# Design review: a nanobody against phosphoglycolate phosphatase

The starting design is a 120-residue nanobody that sits against a mostly helical surface of a Pasteurellaceae phosphoglycolate phosphatase. All structures and outcomes here are computed predictions, untested by experiment.

Target sequence: MKAIYIFDFDGTLADTLPLAFMCFRETFLKFNGELLSNLEIEQHFGGSEQAIIEKVVKGSPEQKQQAVEFFYQLYQANHSLYADCPEKIRTMLSKLKQKGKKIAVFTGKGRRSLDYSLTALGLTDYFDLTVSDDDIEHSKPAPDGLLKILDHFELTSEQAIYFGDSQADVISGQQANVETIKIEWISNPTSQVIIKE

Starting nanobody: QVQLQESGGGLVQAGGSLRLSCAASGSIYKVLVMGWYRQAPGKQRELVAHSVNPGYPYYADSVKGRFTISRDNAKNTVYLQMNSLKPEDTAVYYCNAEVKLRSGVIEDYWGQGTQVTVSS

Computed backbone of the complex, before any changes:
């Protein structure tokens, strides 16, 4: 019987990847003059949005900081147009909350974008803890965020289950000894949200 | 499901002006990005300008200060005001739009293109 349910955010709980890709595309176009495809952008994933921008954007630290600010301003301004949380996900979170389960997020997002998304989608109150990439030392696929969540609640890895949509999530769960399920809740609209207890 | 229709191309002398327009129609919830690409014979297609809503317009270095992009969101129409035209601006200009459909899906669409010819 699981005491805590841990979720990735982008592509797992919310359809926010189109927003992130648009923000990266526009940022790299403005600051590097390079129009990148989603596949090319995805090759840079690893770490927070700030870490990715600082790695990819050419120029001074000041120009990199300006790019980070531009990214987050675009993210916040365009959230309602590009992103959504399907009702099946909201229903699942409500059922877990009604059963008295702990619910947490472990995401590769930065704190700023995570908080913007939680507010814009009305999801803030579902979670007992949220862990962004800015809250840990080593990004996915390292297990740091899962271990931080377990430590916070004083729970063992056997009492937790982790849901994510990427291979990085699977590897992170394996390294934390947490049962991990790779899901397609967002990518497959007909998929069912089934949570084993 | 979505069609883009360009207009306003033609022949103009160097130093002249043209205004391109592109209207999106079909099963549209919201037009997110609208912009212009161009392709000269024997060259790769290049981004000229685009407008993100809300956001900042982007211009290629070769057209900054000469071209202005604008939108009429009520008509799902984008415009490109092209001033101080040079022979190097001669190309087929393509409208591009990123559209959120009524289904909720986000997709890219292209127009068929309009010829701009700048004589020296």
């Amino acid at each position: 019987m699981k005491a805590i349910y841990i979720f990735d955010f982008d592509g797992t709980l919310a359809d926010t990847l189109p927003l992130a890709f648009m923000c990266f595309r526009e940022t790299f176009l403005k600051f590097n003059g390079e129009l990148l495809s989603n596949l090319e952008i995805e090759q840079h994933f690893g770490g927070s949005e700030q870490a990715i921008i600082e790695k990819v954007v050419k120029g001074s630290p000041e120009q990199k900081q300006q790019a980070v600010e531009f990214f987050y301003q675009l993210y916040q301004a365009n959230h309602s147009l590009y992103a959504d949380c399907p009702e099946k996900i909201r229903t699942m979170l409500s059922k877990l909350k009604q059963k008295g389960k702990k619910i947490a997020v472990f995401t590769g997002k930065g704190r700023r974008s995570l908080d913007y998304s939680l507010t814009a989608l009305g999801l803030t109150d579902y979670f007992d803890l949220t862990v962004s990439d800015d809250d840990i030392e080593h990004s996915k696929p390292a297990p740091d965020g899962l271990l931080k969540i377990l430590d916070h609640f004083e729970l063992t890895s056997e009492q937790a289950i982790y849901f994510g949509d990427s291979q990085a999530d699977v590897i992170s769960g394996q390294q934390a000894n947490v049962e991990t399920i790779k899901i397609e809740w967002i990518s497959n609209p007909t998929s069912q949200v089934i949570i084993k207890e | 499901q979505v069609q883009l229709q360009e207009s306003g191309g033609g022949l103009v002398q160097a130093g002249g002006s043209l205004r391109l327009s592109c209207a999106a129609s079909g099963s549209i919830y919201k037009v997110l990005v609208m912009g212009w690409y161009r392709q000269a014979p024997g060259k790769q297609r290049e981004l000229v300008a685009h407008s993100v809503n809300p956001g900042y317009p982007y211009y290629a270095d070769s057209v900054k200060g000469r071209f202005t992009i604008s939108r009429d969101n009520a008509k799902n129409t984008v415009y490109l005001q092209m001033n101080s035209l040079k022979p190097e601006d001669t190309a087929v200009y393509y409208c591009n739009a990123e559209v959120k459909l009524r289904s909720g899906v986000i997709e890219d669409y292209w127009g068929q293109g309009t010829q701009v010819t700048v004589s020296s």

Numbering runs sequentially along each chain, without an antibody scheme. In the binder's CDR2, His50 hydrogen-bonds to target Glu26, and Val52 rests against that same glutamate. Pro54 meets target Ala77 and Asn78, while Tyr56 and Tyr58 cover target Phe70 and Leu29, respectively. Lys30 and Leu32 of CDR1 lie against target Leu81 and Tyr82, and Glu98 of CDR3 forms a salt bridge with target Arg25. Framework residues Tyr37 and Leu47 touch target Leu35 and Leu29.

Each variant is built on and compared with the incumbent, the best design so far.

## 1. Val33→Glu + His50→Lys + Asn53→Tyr

This variant is predicted to be a far weaker binder than the starting design. Val33 and Asn53 originally only graze the target, whereas His50 engages target Glu26 and Leu29. The variant has no reliable pose, so the loss cannot be traced to one replacement.

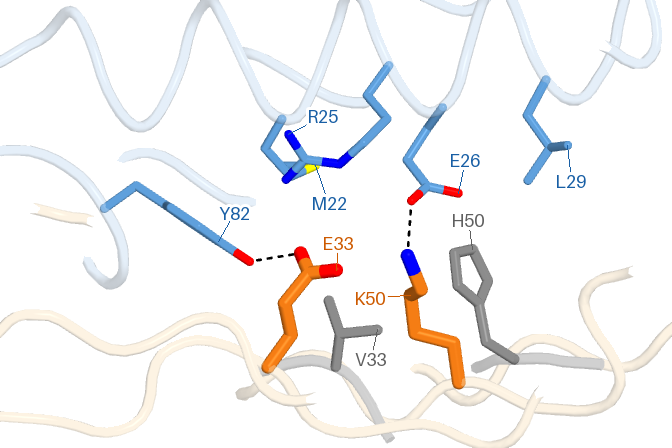
His50→Lys and Val33→Glu near target Arg25, Glu26, Leu29 and Tyr82, with old side chains gray, new ones orange and target residues blue. Only one of the repeated predictions is pictured each time, with dashes for its possible hydrogen bonds; a bond that most other predictions lack is treated as absent in the text.

## 2. Gly55→Asp + Glu98→Gln + Glu107→Arg

These replacements likely disfavor complex formation, and strongly. Of the original residues, only Glu98 is firmly engaged, pairing with target Arg25 and hydrogen-bonding to target Tyr82. Neutral glutamine cannot form that salt bridge, which may contribute, but no dependable pose is available to confirm it.

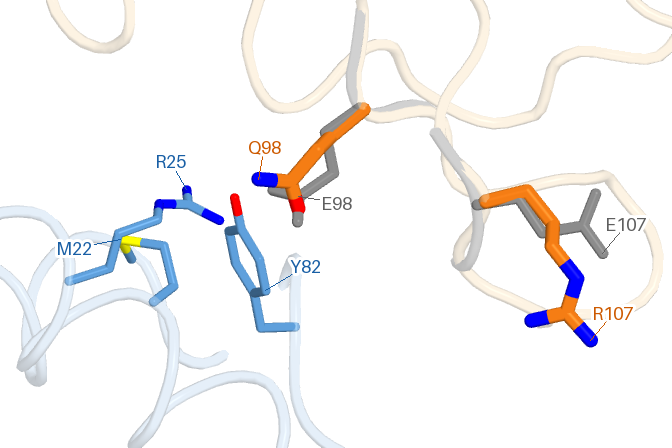
Glu98→Gln and Glu107→Arg, overlaid on the earlier pose, with target Met22, Arg25 and Tyr82.

## 3. Tyr56→Leu + Tyr58→Asp

Under this variant, interaction with the target is expected to be heavily disfavored. The tyrosines that cover target Phe70 and Leu29 are both gone, and the binder's placement becomes uncertain. Losing aromatic surface and bringing a charge near a leucine are both plausible costs.

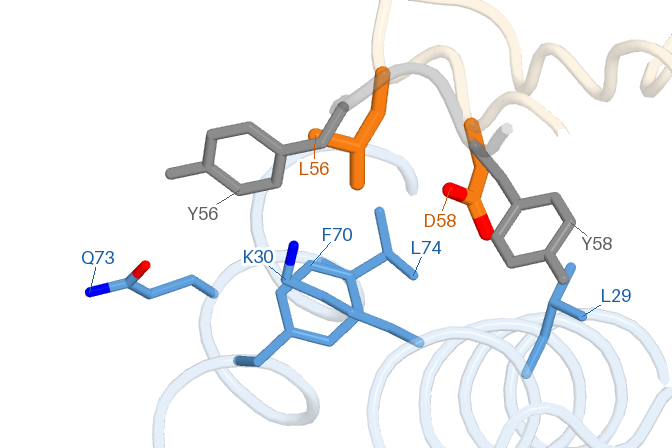
Tyr56→Leu and Tyr58→Asp with target Leu29, Lys30, Phe70 and Leu74.

## 4. His50→Arg + Val52→Met

This variant is about level with the incumbent in predicted binding and is not kept. Arg50 makes a salt bridge with target Glu26 in place of histidine's hydrogen bond, but gives up packing against target Glu26 and Leu29. Met52 retains valine's contact and also reaches target Met22 and Leu74. The gains and losses may cancel.

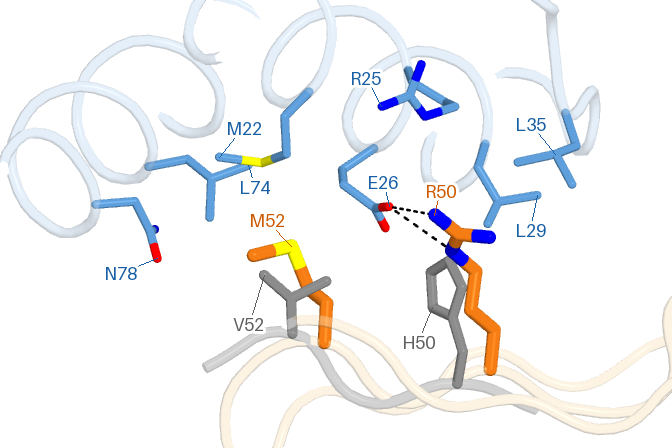
Val52→Met and His50→Arg with target Met22, Glu26, Leu29 and Leu74.

## 5. Asn53→Thr + Pro54→Tyr + Lys100→Glu

Together, these replacements likely hinder complex formation severely. In the incumbent, Pro54 sits against target Ala77, and Lys100 hydrogen-bonds to the backbone of target Leu81. A bulky ring or a reversed charge could disturb this patch, though without a trustworthy pose the cause stays open.

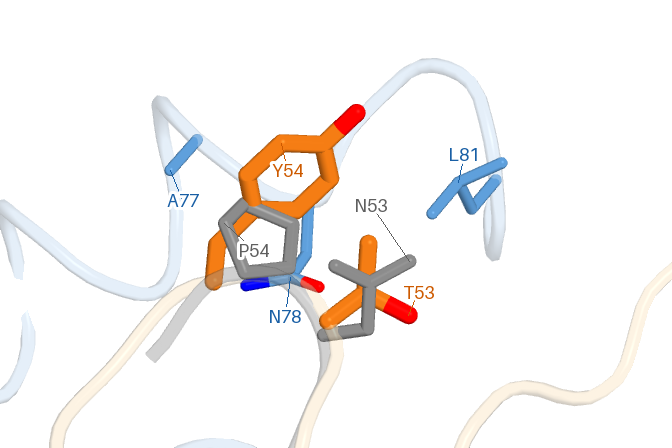
Pro54→Tyr and Asn53→Thr, overlaid on the earlier pose, with target Ala77, Asn78 and Leu81.

## 6. Pro54→Met

With Pro54→Met, interaction is predicted to be favored, and the variant becomes the incumbent. Methionine keeps the contact with target Ala77 and the backbone hydrogen bond to target Asn78, and adds packing against that asparagine. Its flexible side chain may fit the helix surface better, enough to offset Tyr56 leaving target Phe70.

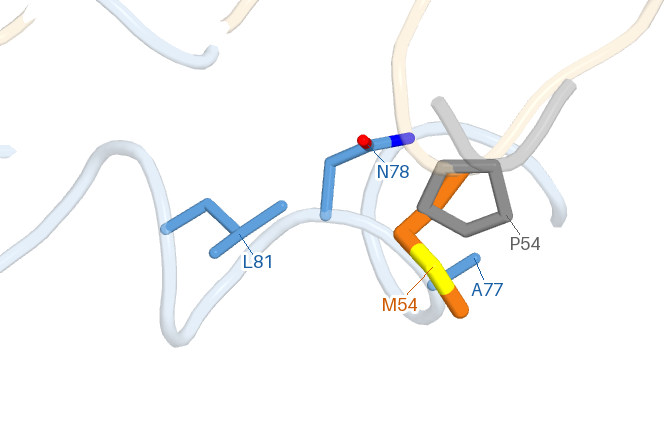
Pro54→Met with target Ala77, Asn78 and Leu81.

## 7. Leu32→Phe + Gly55→Asp

This variant is modelled as a much weaker binder than the incumbent. Beforehand, Leu32 lies against target Leu81 and Tyr82, and Gly55 just brushes target Leu74. No credible pose emerges afterward, so the contacts do not explain the drop.

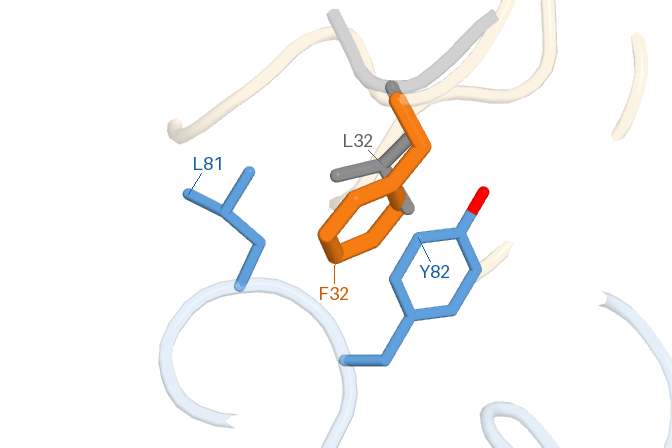
Leu32→Phe, overlaid on the earlier pose, with target Leu81 and Tyr82.

## 8. Leu32→Phe + Pro57→Ala

This pair likely favors complex formation, and both replacements are carried forward. Phe32 keeps target Leu81 and Tyr82 and extends to target Pro18, suggesting that the larger ring suits this hydrophobic patch. Position 57 has no stable contact before or after, although removing proline may relax CDR2. Neither replacement can take the credit alone.

Elsewhere, new hydrogen bonds involving backbone atoms link Lys30 to target Leu81 and Val52 to target Tyr82. The framework contacts and the Glu98 salt bridge are lost.

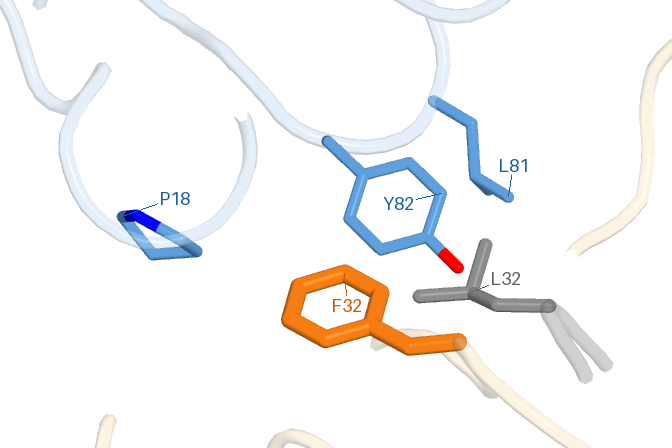
Leu32→Phe with target Pro18, Leu81 and Tyr82.

## 9. Tyr58→Ile

Under Tyr58→Ile, interaction is expected to be strongly disfavored. Isoleucine still meets target Leu29 and adds target Lys30, and the framework contacts return. However, Val52 and Met54 lose their backbone hydrogen bonds to target Tyr82 and Asn78. Exchanging a flat ring for a branched side chain may shift CDR2 at a cost that extra packing cannot repay.

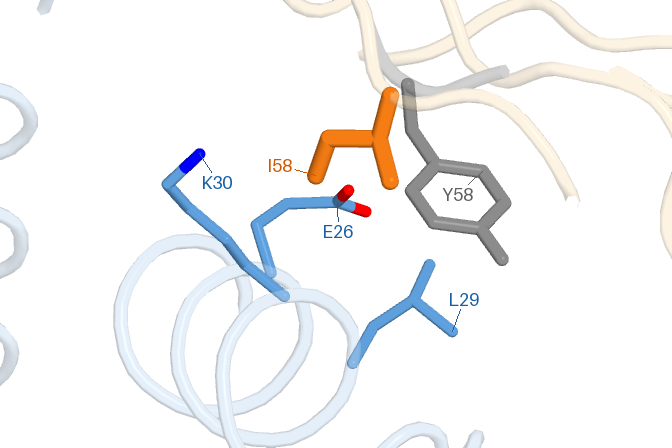
Tyr58→Ile with target Glu26, Leu29 and Lys30.

## 10. Val33→Thr + Gly55→Asp + Tyr58→His

This variant is a stronger predicted binder than the incumbent and takes its place. Where valine made only glancing contact, the similarly sized Thr33 hydrogen-bonds to target Tyr82 through both side chain and backbone. Asp55 gains a hydrogen bond to target Asn78, and His58 keeps a ring against target Leu29. Asn53 also bonds to target Asn78 and the Glu98 salt bridge returns, while Met54 loses its contacts.

The gain belongs to the set as a whole. Phe32 and Asp55, unfavorable together in variant 7, now coexist, so their effect appears to depend on the surrounding sequence.

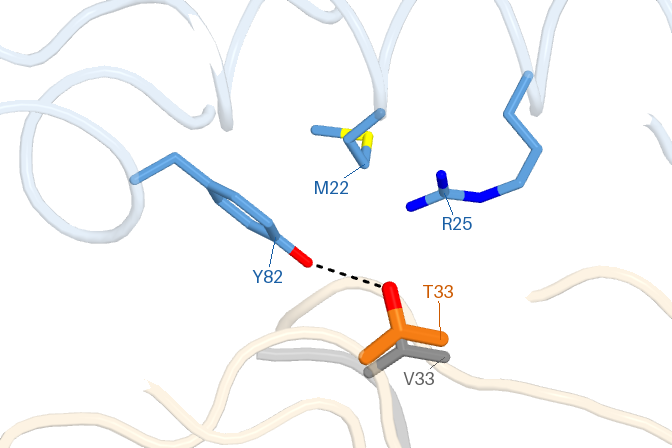
Val33→Thr with target Met22, Arg25 and Tyr82.

## 11. Val52→Tyr + Tyr56→Val + Glu98→His

This combination likely disfavors complex formation by a wide margin. It alters Val52 against target Met22 and Glu26, Tyr56 across target Glu26, Phe70 and Leu74, and the salt bridge to target Arg25. Crowding, lost surface and lost charge are all possible causes, but the pose is too uncertain to judge.

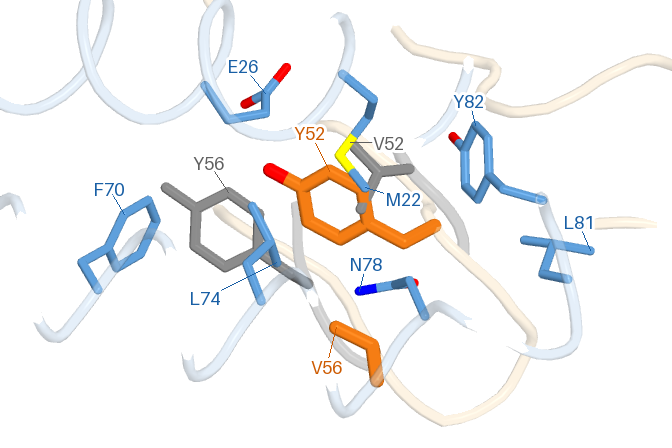
Val52→Tyr and Tyr56→Val with target Met22, Glu26, Phe70, Leu74 and Tyr82.

## 12. Tyr56→Leu + Gly104→Tyr

With these replacements, interaction is predicted to be sharply disfavored. Leu56 retains target Leu74 but no longer reaches target Glu26 or Phe70. Tyr104 settles against target Pro189, which glycine only skimmed, while Lys30 and Phe32 stop packing against target Leu81. The missing ring at position 56 is a plausible cause, though it is not isolated.

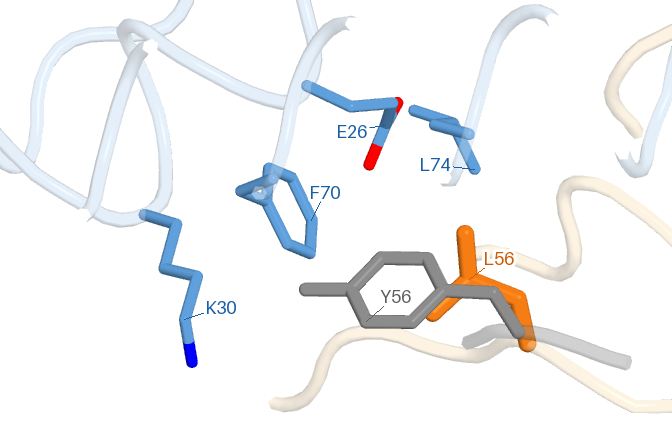
Tyr56→Leu with target Glu26, Phe70 and Leu74.

## 13. Asp55→Gln + Gly104→Lys

This variant is computed to be a weaker binder than the incumbent. Gln55 loses aspartate's hydrogen bond to target Asn78 and finds no lasting partner. Lys104 gains contact with target Pro189, but Phe32 and Asn53 slip off target Leu81. The longer, neutral glutamine may be a poorer match for the asparagine, although either replacement could be responsible.

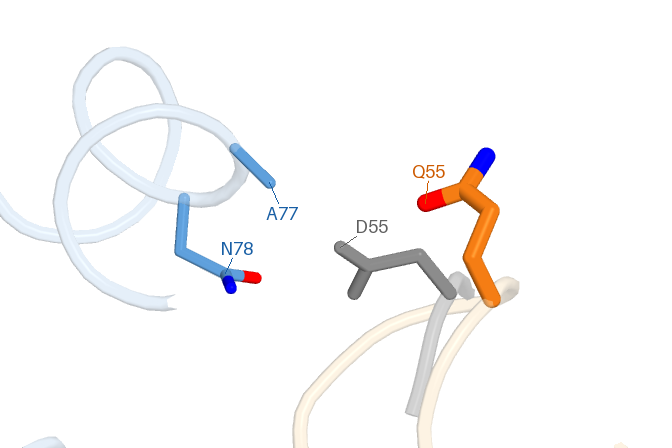
Asp55→Gln with target Ala77 and Asn78.

## 14. Thr33→Ile + Tyr56→Val + Ser103→Phe

These replacements likely impair complex formation greatly. Ile33 lacks threonine's hydroxyl and loses the hydrogen bonds to target Tyr82, and the short Val56 scarcely reaches target Leu74. Phe103, replacing a nearly idle serine, finds target Asp15, Asp84 and Pro86. This new patch apparently cannot make up for the losses in CDR1 and CDR2.

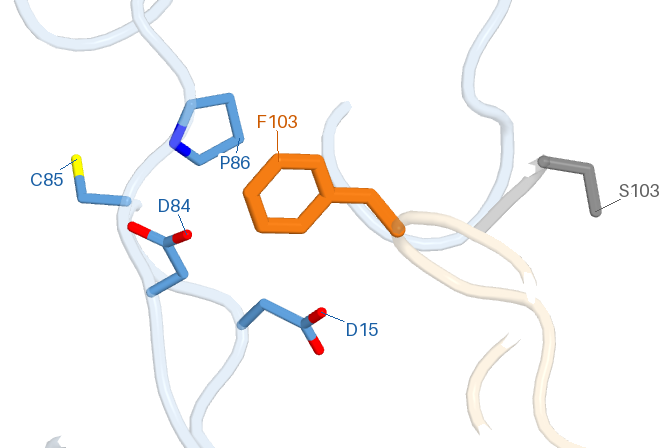
Ser103→Phe, with the old binder overlaid on the new pose, near target Asp15, Asp84 and Pro86.

## 15. Tyr56→Phe

Under Tyr56→Phe, interaction is expected to be disfavored. The ring still covers target Glu26, Phe70 and Leu74, yet Lys30, Phe32 and Asn53 all lose packing against target Leu81. The hydroxyl seems to matter, but it has no identified hydrogen bond to the target, and the local contacts do not explain the result.

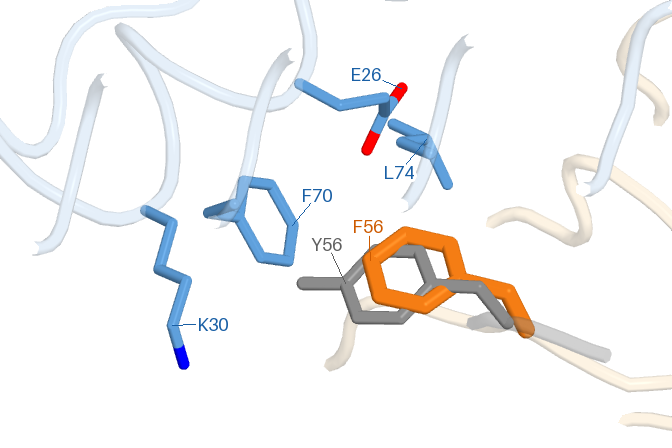
Tyr56→Phe with target Glu26, Lys30, Phe70 and Leu74.

## 16. Asp55→Ala

The Asp55→Ala variant is predicted to bind more weakly than the incumbent. Alanine's methyl group cannot hydrogen-bond to target Asn78. Thr33 also loses its backbone bond to target Tyr82, and Phe32 and Asn53 leave target Leu81. Consistent with variant 13, this suggests that aspartate helps seat the loops in this design.

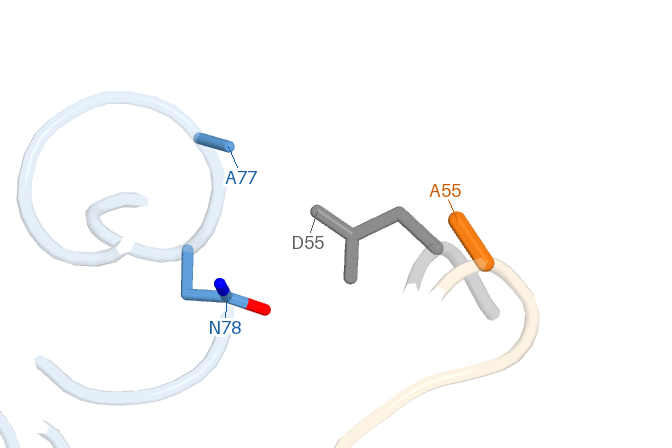
Asp55→Ala with target Ala77 and Asn78.

## The final design and what the target wants

The best design overall is variant 10, which is predicted to bind far better than the start. It carries Leu32→Phe + Val33→Thr + Pro54→Met + Gly55→Asp + Pro57→Ala + Tyr58→His.

Final nanobody: QVQLQESGGGLVQAGGSLRLSCAASGSIYKVFTMGWYRQAPGKQRELVAHSVNMDYAHYADSVKGRFTISRDNAKNTVYLQMNSLKPEDTAVYYCNAEVKLRSGVIEDYWGQGTQVTVSS

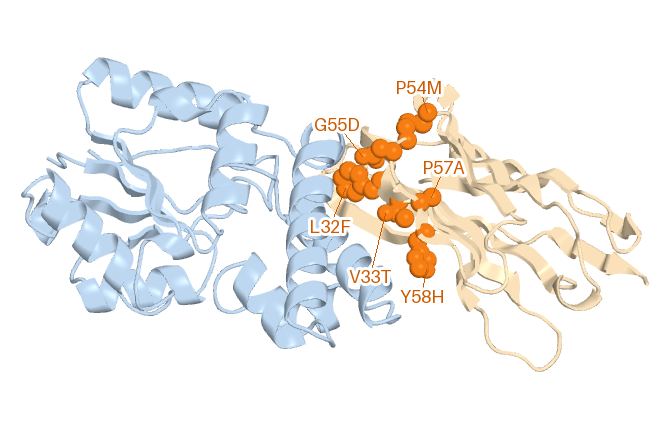
The final complex, with the target pale blue, the binder pale orange and side chains that differ from the start as orange spheres.

The predictions favor an interface carried by CDR1 and CDR2, with rings on the target's hydrophobic patches. Phe32 covers target Pro18, Leu81 and Tyr82, Tyr56 spans target Glu26, Phe70 and Leu74, and histidine or tyrosine at position 58 meets target Leu29. Val52 supplies compact packing against target Met22 and Glu26.

They also favor short polar side chains among these rings: Thr33 for target Tyr82, and Asn53 and Asp55 for target Asn78. His50 hydrogen-bonds to target Glu26, while Glu98, Lys30 and Lys100 offer complementary charges to target Arg25, Asp84 and Asp15, respectively. Only positions 54, 55, 56 and 58 are tested singly, and Met54, helpful when introduced, has no firm contact in the final complex.

The predictions argue against aliphatic side chains at positions 56 and 58, against removing the Tyr56 hydroxyl or the Asp55 carboxylate, and against trading these contacts for new ones in CDR3. They favor keeping the packing around target Leu81, which thins in several weaker-ranked variants even when the replaced residue sits elsewhere.